Tuning a minibinder against a mannose-6-phosphate isomerase domain protein

The target is a mannose-6-phosphate isomerase type II C-terminal domain-containing protein from Candidatus Doudnabacteria, or possibly one domain of it. The site is a largely hydrophobic surface of beta strands, bordered by loops.

Target sequence: MGSMGGEPIIQSKPWGGEVWVVVQEKYAMKHIVVEASKRFSLQKHTKKEETWYIVSGSPIIVLGEKKFQAKKGDVIHVSPGTAHRMEAGSSDVEFFEVSTGFDDLWDITRLEDDYGR

The starting binder, a helical protein of 78 residues: ESEEESEIFMKVIANYMILLAILAHHASPENFKEEKQEAKQVAMNELKSAGSEEEVEEAEELIDDLEEYFERLFRRRQ

Predicted structure:
Amino acid sequence: MGSMGGEPIIQSKPWGGEVWVVVQEKYAMKHIVVEASKRFSLQKHTKKEETWYIVSGSPIIVLGEKKFQAKKGDVIHVSPGTAHRMEAGSSDVEFFEVSTGFDDLWDITRLEDDYGR
Amino acid sequence: ESEEESEIFMKVIANYMILLAILAHHASPENFKEEKQEAKQVAMNELKSAGSEEEVEEAEELIDDLEEYFERLFRRRQ
Repeated sequence: MGSMGGEPIIQSKPWGGEVWVVVQEKYAMKHIVVEASKRFSLQKHTKKEETWYIVSGSPIIVLGEKKFQAKKGDVIHVSPGTAHRMEAGSSDVEFFEVSTGFDDLWDITRLEDDYGR
Repeated sequence: ESEEESEIFMKVIANYMILLAILAHHASPENFKEEKQEAKQVAMNELKSAGSEEEVEEAEELIDDLEEYFERLFRRRQ
């Protein structure tokens, strides 16, 4: 039986999109694309812990008070409470996000959002 | 304790998922199948020491489905 019990969930976003590869009560995996010149919201979570694996692209990462450029092959860890964002730059960015620690689907606070959400 | 074992169990699954993504994008066609199988074996051994038989069976089903997803992804990338 499938890890999600059926067809994968695909979500279109104004900055790109994501496939929910694994969605379980205690952990999840998403396969995400951020389109060139776009970025997702600057956000934080109170309980959710994330690990990102960069498949392609050279994104600018905002992680707490740090801002740095990542590259293909980098693994980035986001602790609970840490503000984070990925900005694609001149090319699309493809990455995987694995998350644990959450027990609430509304565990997101958006601090800045290009799309007014 | 059960909370510590649950945390270890979740960490093993999370690490495996990241590793599988890495293998699907870096392994050669000749090595992908073998390396994926070795990664699964290591993960399953660790899960068995950290979880109940039922939890391990559920995780193995998840791992098998996830492998199928990444096998399809790997083939498309050739």

The binder's first and third helices lie across the site. Each step makes one or two swaps in the working design, the best binder so far. All structures and outcomes here are computed, and it would take experiments to confirm them.

The binder's Ile13, in the first helix, rests against target Tyr27. What does I13L do? It ranks about the same and is not kept. Leucine still meets Tyr27, so a similarly sized hydrophobic side chain seems to serve, and binder Lys11 gains a salt bridge to target Glu49.

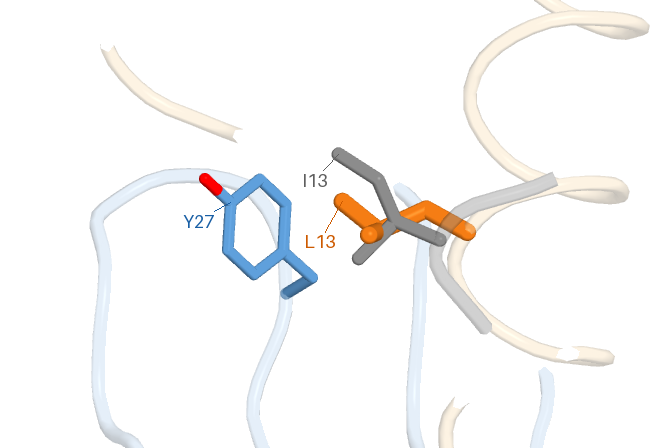
I13L beside target Tyr27, with the old side chain gray, the new one orange and target residues blue. These views use one predicted model apiece and draw its polar contacts as dashes; the description keeps to bonds found in a majority of the models.

One turn along, binder Met17 lies on target Val22, Met29 and Val98. What if M17Q accompanies I13V? The pair ranks far lower, and the binder has no reliable placement. A polar amide on a hydrophobic patch and a shorter side chain beside Tyr27 could both contribute.

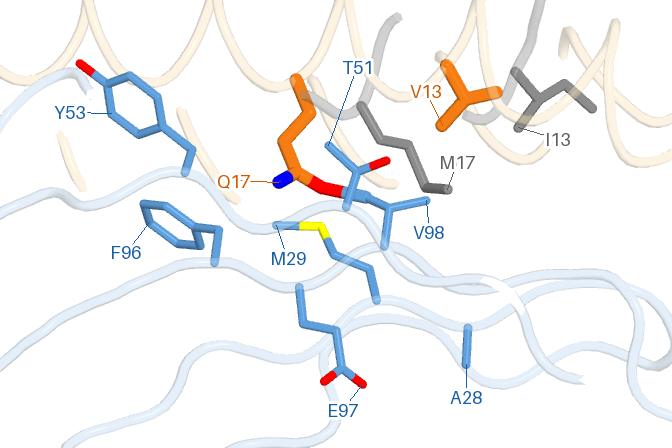
I13V and M17Q, with target residues including Met29, Phe96 and Val98.

Can threonine take over Ile13's place against target Tyr27, as I13T? This swap is predicted to be very harmful, leaving the binding mode uncertain. Threonine is smaller and more polar, probably a poor cover for an aromatic ring.

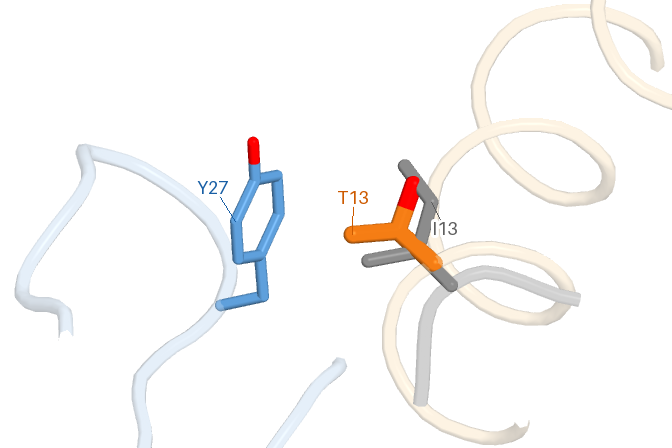
I13T next to target Tyr27.

How does I13V fare alone at that same contact? It ranks lower, again without a dependable pose, though it falls less than threonine. The series suggests that position 13 needs both bulk and hydrophobicity.

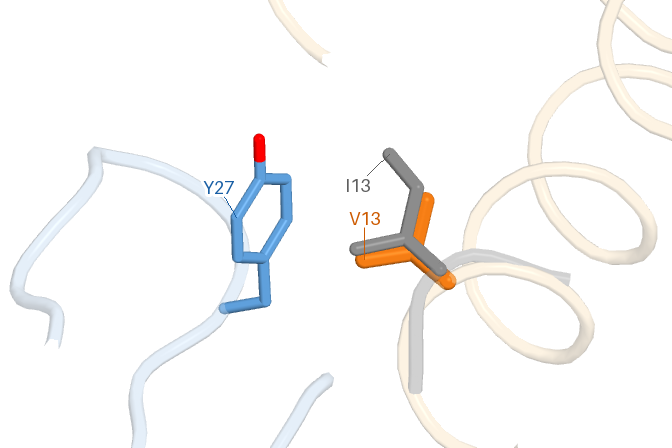
I13V next to target Tyr27.

Early in the first helix, Ser6 only grazes target Lys26. What comes of S6Y? The design ranks far lower and cannot be placed with confidence. The large ring may not fit this edge of the site.

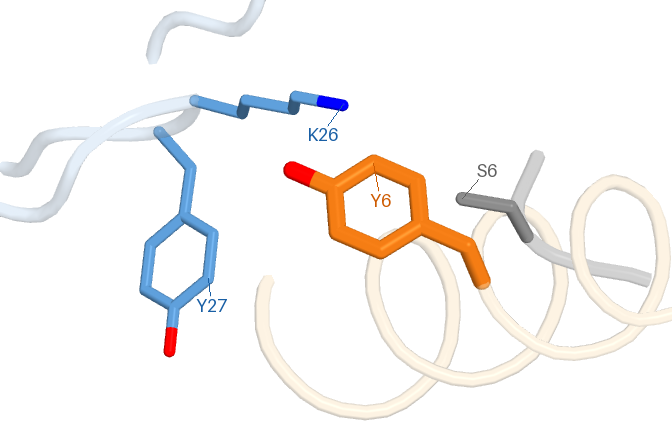
S6Y with target Lys26 and Tyr27.

In the third helix, Leu62 touches target Val22 and Tyr27, while Phe70 touches target Met29 and Phe96. What about L62F with F70P? Together they are predicted to be very harmful, and no clear pose emerges. Proline removes an aromatic ring and tends to break helices, making it a likely but unproven cause.

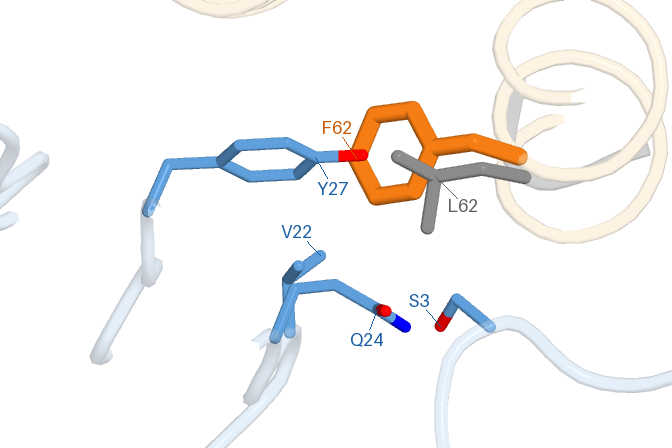
L62F laid onto the earlier design's pose, near target Val22, Gln24 and Tyr27.

Further along, binder Leu73 meets target His31, and binder Arg77 has no lasting partner on the target. How do L73F and R77I fare? They rank higher, and both enter the working design. Phe73 keeps His31 and also reaches target Glu94 and Phe96, while binder His25 gains a hydrogen bond to target Tyr53. The broader ring may help, but neither swap is tested alone.

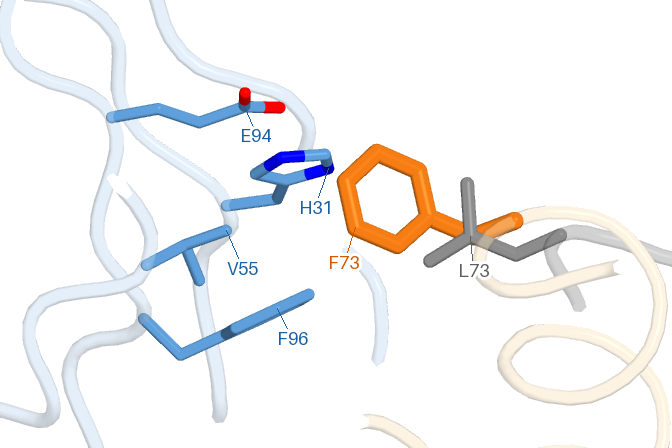
L73F among target His31, Val55, Glu94 and Phe96.

Binder Met17 covers target Val22, Met29 and Val98, and its neighbour Ile18 covers target Thr51 and Val98. What happens with M17L and I18M? The result ranks far lower, with no trustworthy pose. Both replacements are hydrophobic, so shape probably matters here too.

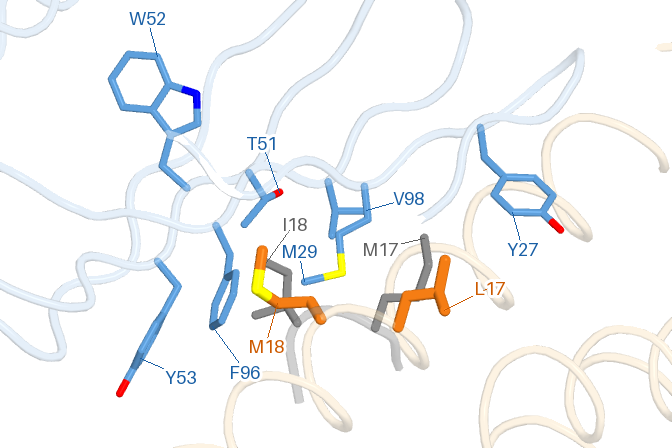
M17L and I18M, with target residues including Met29, Thr51 and Val98.

Binder Asp65 makes no steady target contact, while Phe73 spans target His31, Glu94 and Phe96. Where do D65E and F73M leave the design? It ranks far lower, and its placement becomes uncertain. Flexible methionine may fit this spot poorly, though D65E could share the blame.

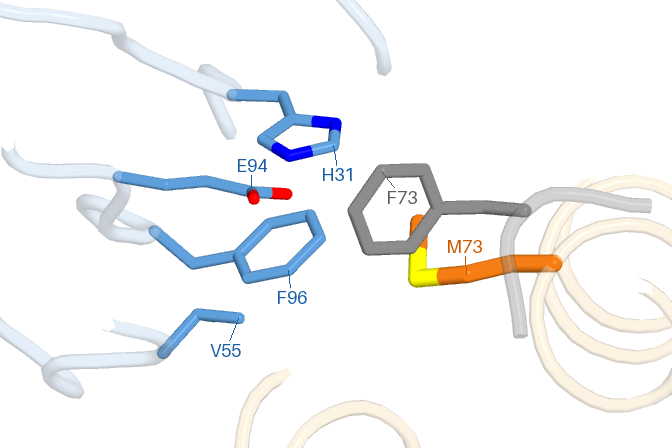
F73M among target His31, Val55, Glu94 and Phe96.

Glu35, in the binder's second helix, has no regular contact with the target. Does E35L matter? It is predicted to be very harmful, with no reliable pose. Interface contacts do not explain this.

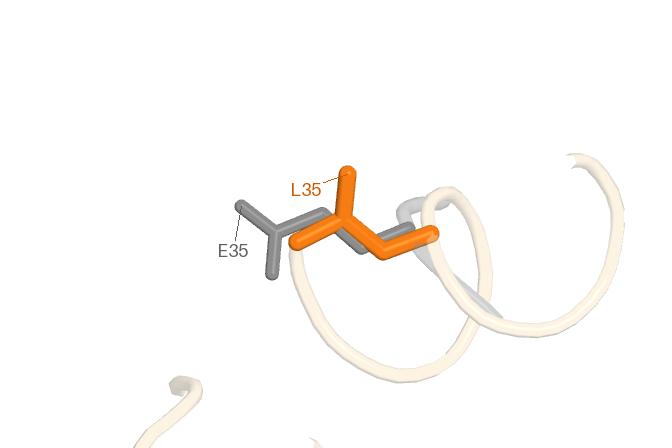
E35L, with no target residue near enough to draw.

Back at Met17 and Ile18, which share target Val98, what do M17Y and I18H bring? They rank far lower and leave the pose unresolved. Rigid rings with polar groups may be hard to accommodate on this patch.

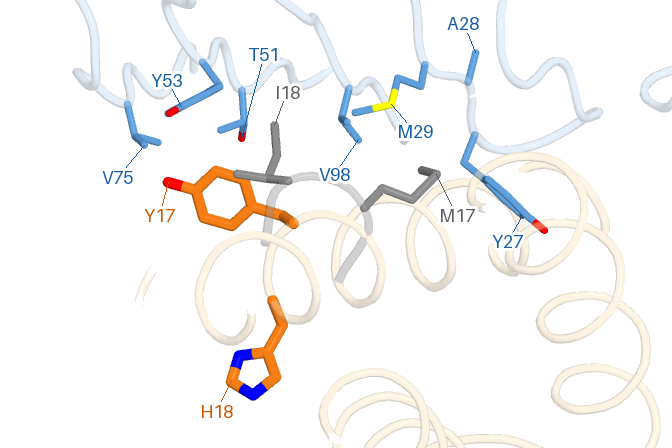
M17Y and I18H laid onto the earlier design's pose, near target Met29, Thr51 and Val98.

Glu58, in the third helix, touches and hydrogen-bonds to target Gln24. What follows when E58Q removes its charge? The swap is predicted to be helpful and joins the working design. Gln58 has no steady target contact, but binder Ala21 regains target Phe96, and binder His25 hydrogen-bonds to the backbone of target Val55. Other contacts are lost, so the reason is unclear.

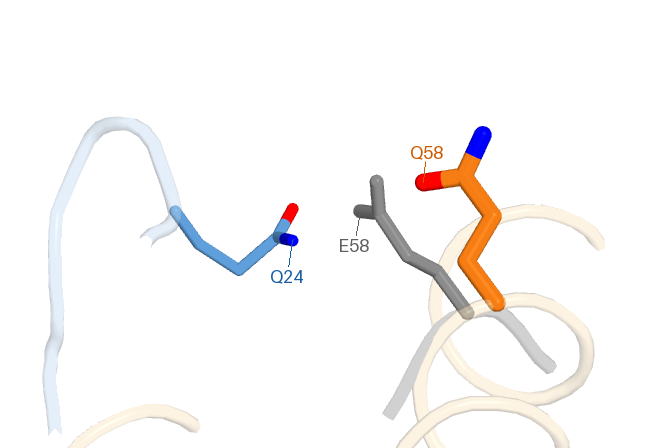
E58Q beside target Gln24.

Binder Leu62 now lies against target Gln24 and Tyr27. How does a charged side chain fare there, as L62D? It ranks higher and is carried forward. Asp62 hydrogen-bonds to both residues and touches target Val22, while binder Ser6 gains a hydrogen bond to target Lys26. A carboxylate probably suits this rim because the target offers amide and hydroxyl groups that leucine cannot bond with.

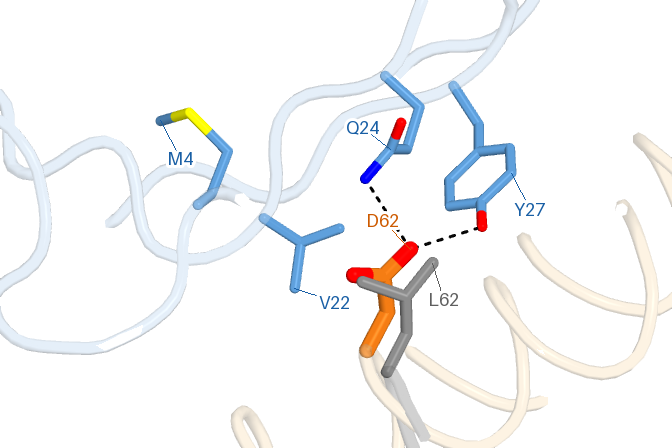
L62D with target Met4, Val22, Gln24 and Tyr27.

In this working design, Met17 touches target Met29 and Val98, and Ile18 touches target Thr51 and Val98. What do M17Q and I18L do? The pair ranks lower. Gln17 keeps both partners, but Leu18 loses Val98. That loss, or the cost of burying an amide, may explain the drop.

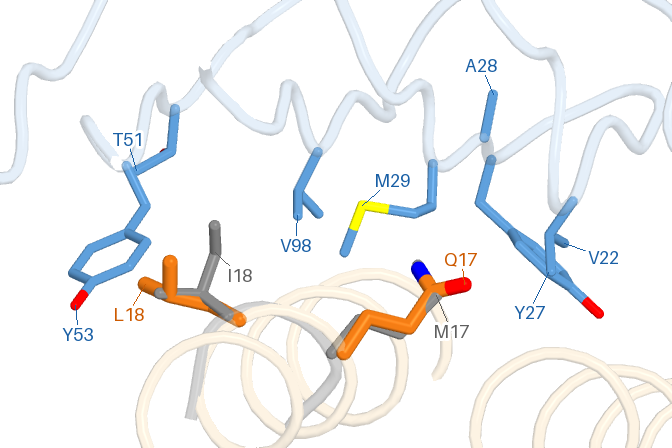
M17Q and I18L, with target residues including Met29, Thr51 and Val98.

Binder His25 hydrogen-bonds to target Tyr53 and leans on target Val55 and Lys72. What if H25I is M17Q's companion instead? This combination ranks far lower. Gln17 again keeps its partners, while Ile25 touches Tyr53 and Val55 but gives up Lys72 and the hydrogen bond. Those losses plausibly add to any cost of glutamine.

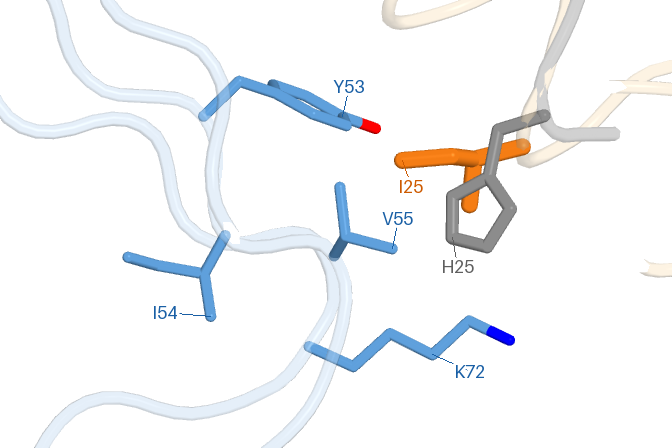
H25I with target Tyr53, Ile54, Val55 and Lys72.

Leu66, in the third helix, reaches target Val21 and Met29. What is the effect of L66V? The prediction is that it is harmful. Valine keeps Met29 but misses Val21, apparently because it is too short.

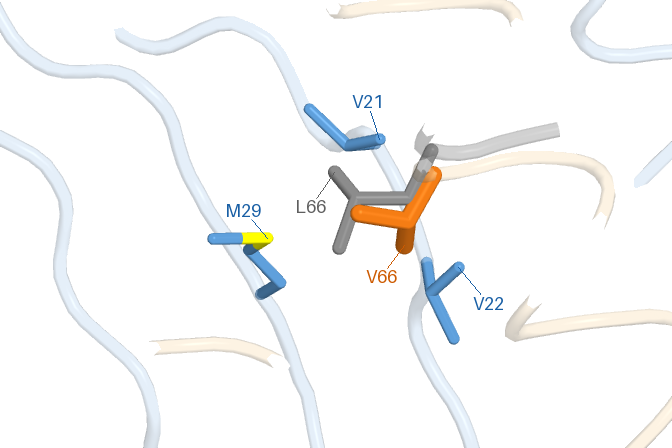
L66V with target Val21, Val22 and Met29.

Binder Glu61 has no stable target contact, and Phe73 now meets target His31, Val55, Glu94 and Phe96. How about E61K with F73I? The pair is predicted to be harmless, ranking about level, and is not adopted. Lys61 finds no steady partner and Ile73 retains only His31. The ring thus seems dispensable here, unless E61K offsets its loss.

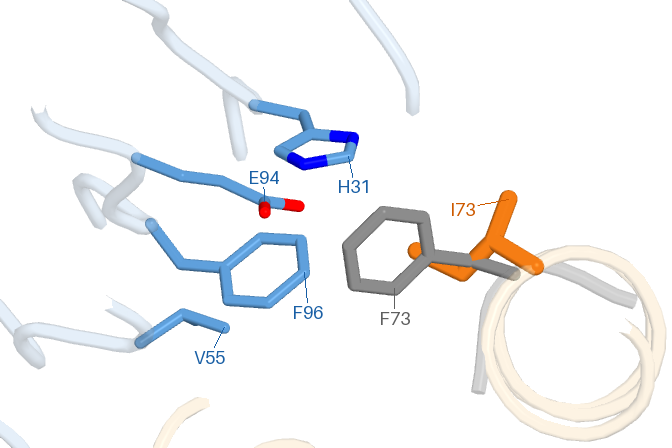
F73I among target His31, Val55, Glu94 and Phe96.

Met10, in the first helix, rests on target Lys26 and Thr100. What happens when M10G removes its side chain? The rank hardly moves, and the working design keeps methionine. Glycine only brushes those residues, suggesting that this packing contributes little.

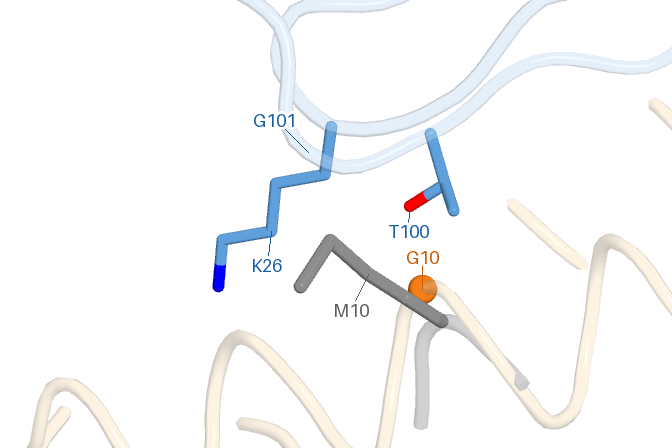
M10G with target Lys26, Thr100 and Gly101.

The best design carries E58Q, L62D, L73F and R77I. It ranks far higher than the start, with a confidently predicted interface.

Its sequence: ESEEESEIFMKVIANYMILLAILAHHASPENFKEEKQEAKQVAMNELKSAGSEEEVEQAEEDIDDLEEYFERFFRRIQ

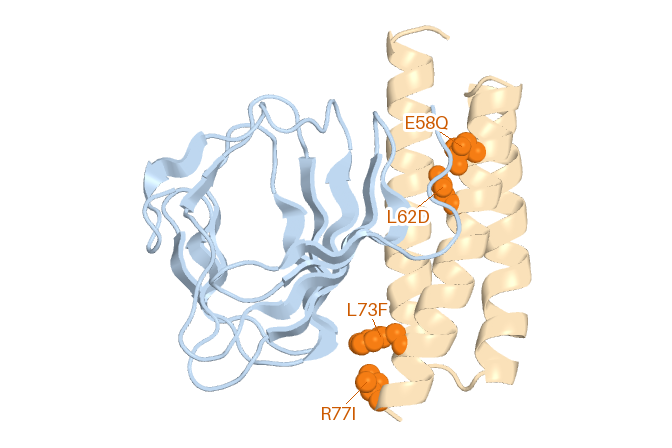
The final complex, with the target pale blue, the binder pale orange and side chains changed from the start as orange spheres.

Against this target, the predictions favor a closely fitted hydrophobic centre with hydrogen bonds around it. On the binder's first helix, that means isoleucine or leucine at 13 against target Tyr27, Met17 and Ile18 over target Val98, and His25 and His26 bonding to target Tyr53. On the third, they favor neutral glutamine at 58, aspartate at 62 for target Gln24 and Tyr27, and leucine's reach at 66. Binder Tyr69, Phe70, Phe73 and Phe74 gather around target Phe96, although isoleucine at 73 is tolerated alongside E61K.

The predictions argue against smaller side chains at 13 or 66, tyrosine at 6 and leucine at 35. On the evidence of paired swaps, they also discourage changing Met17 and Ile18, removing the hydrogen bond at 25, and putting proline in the third helix.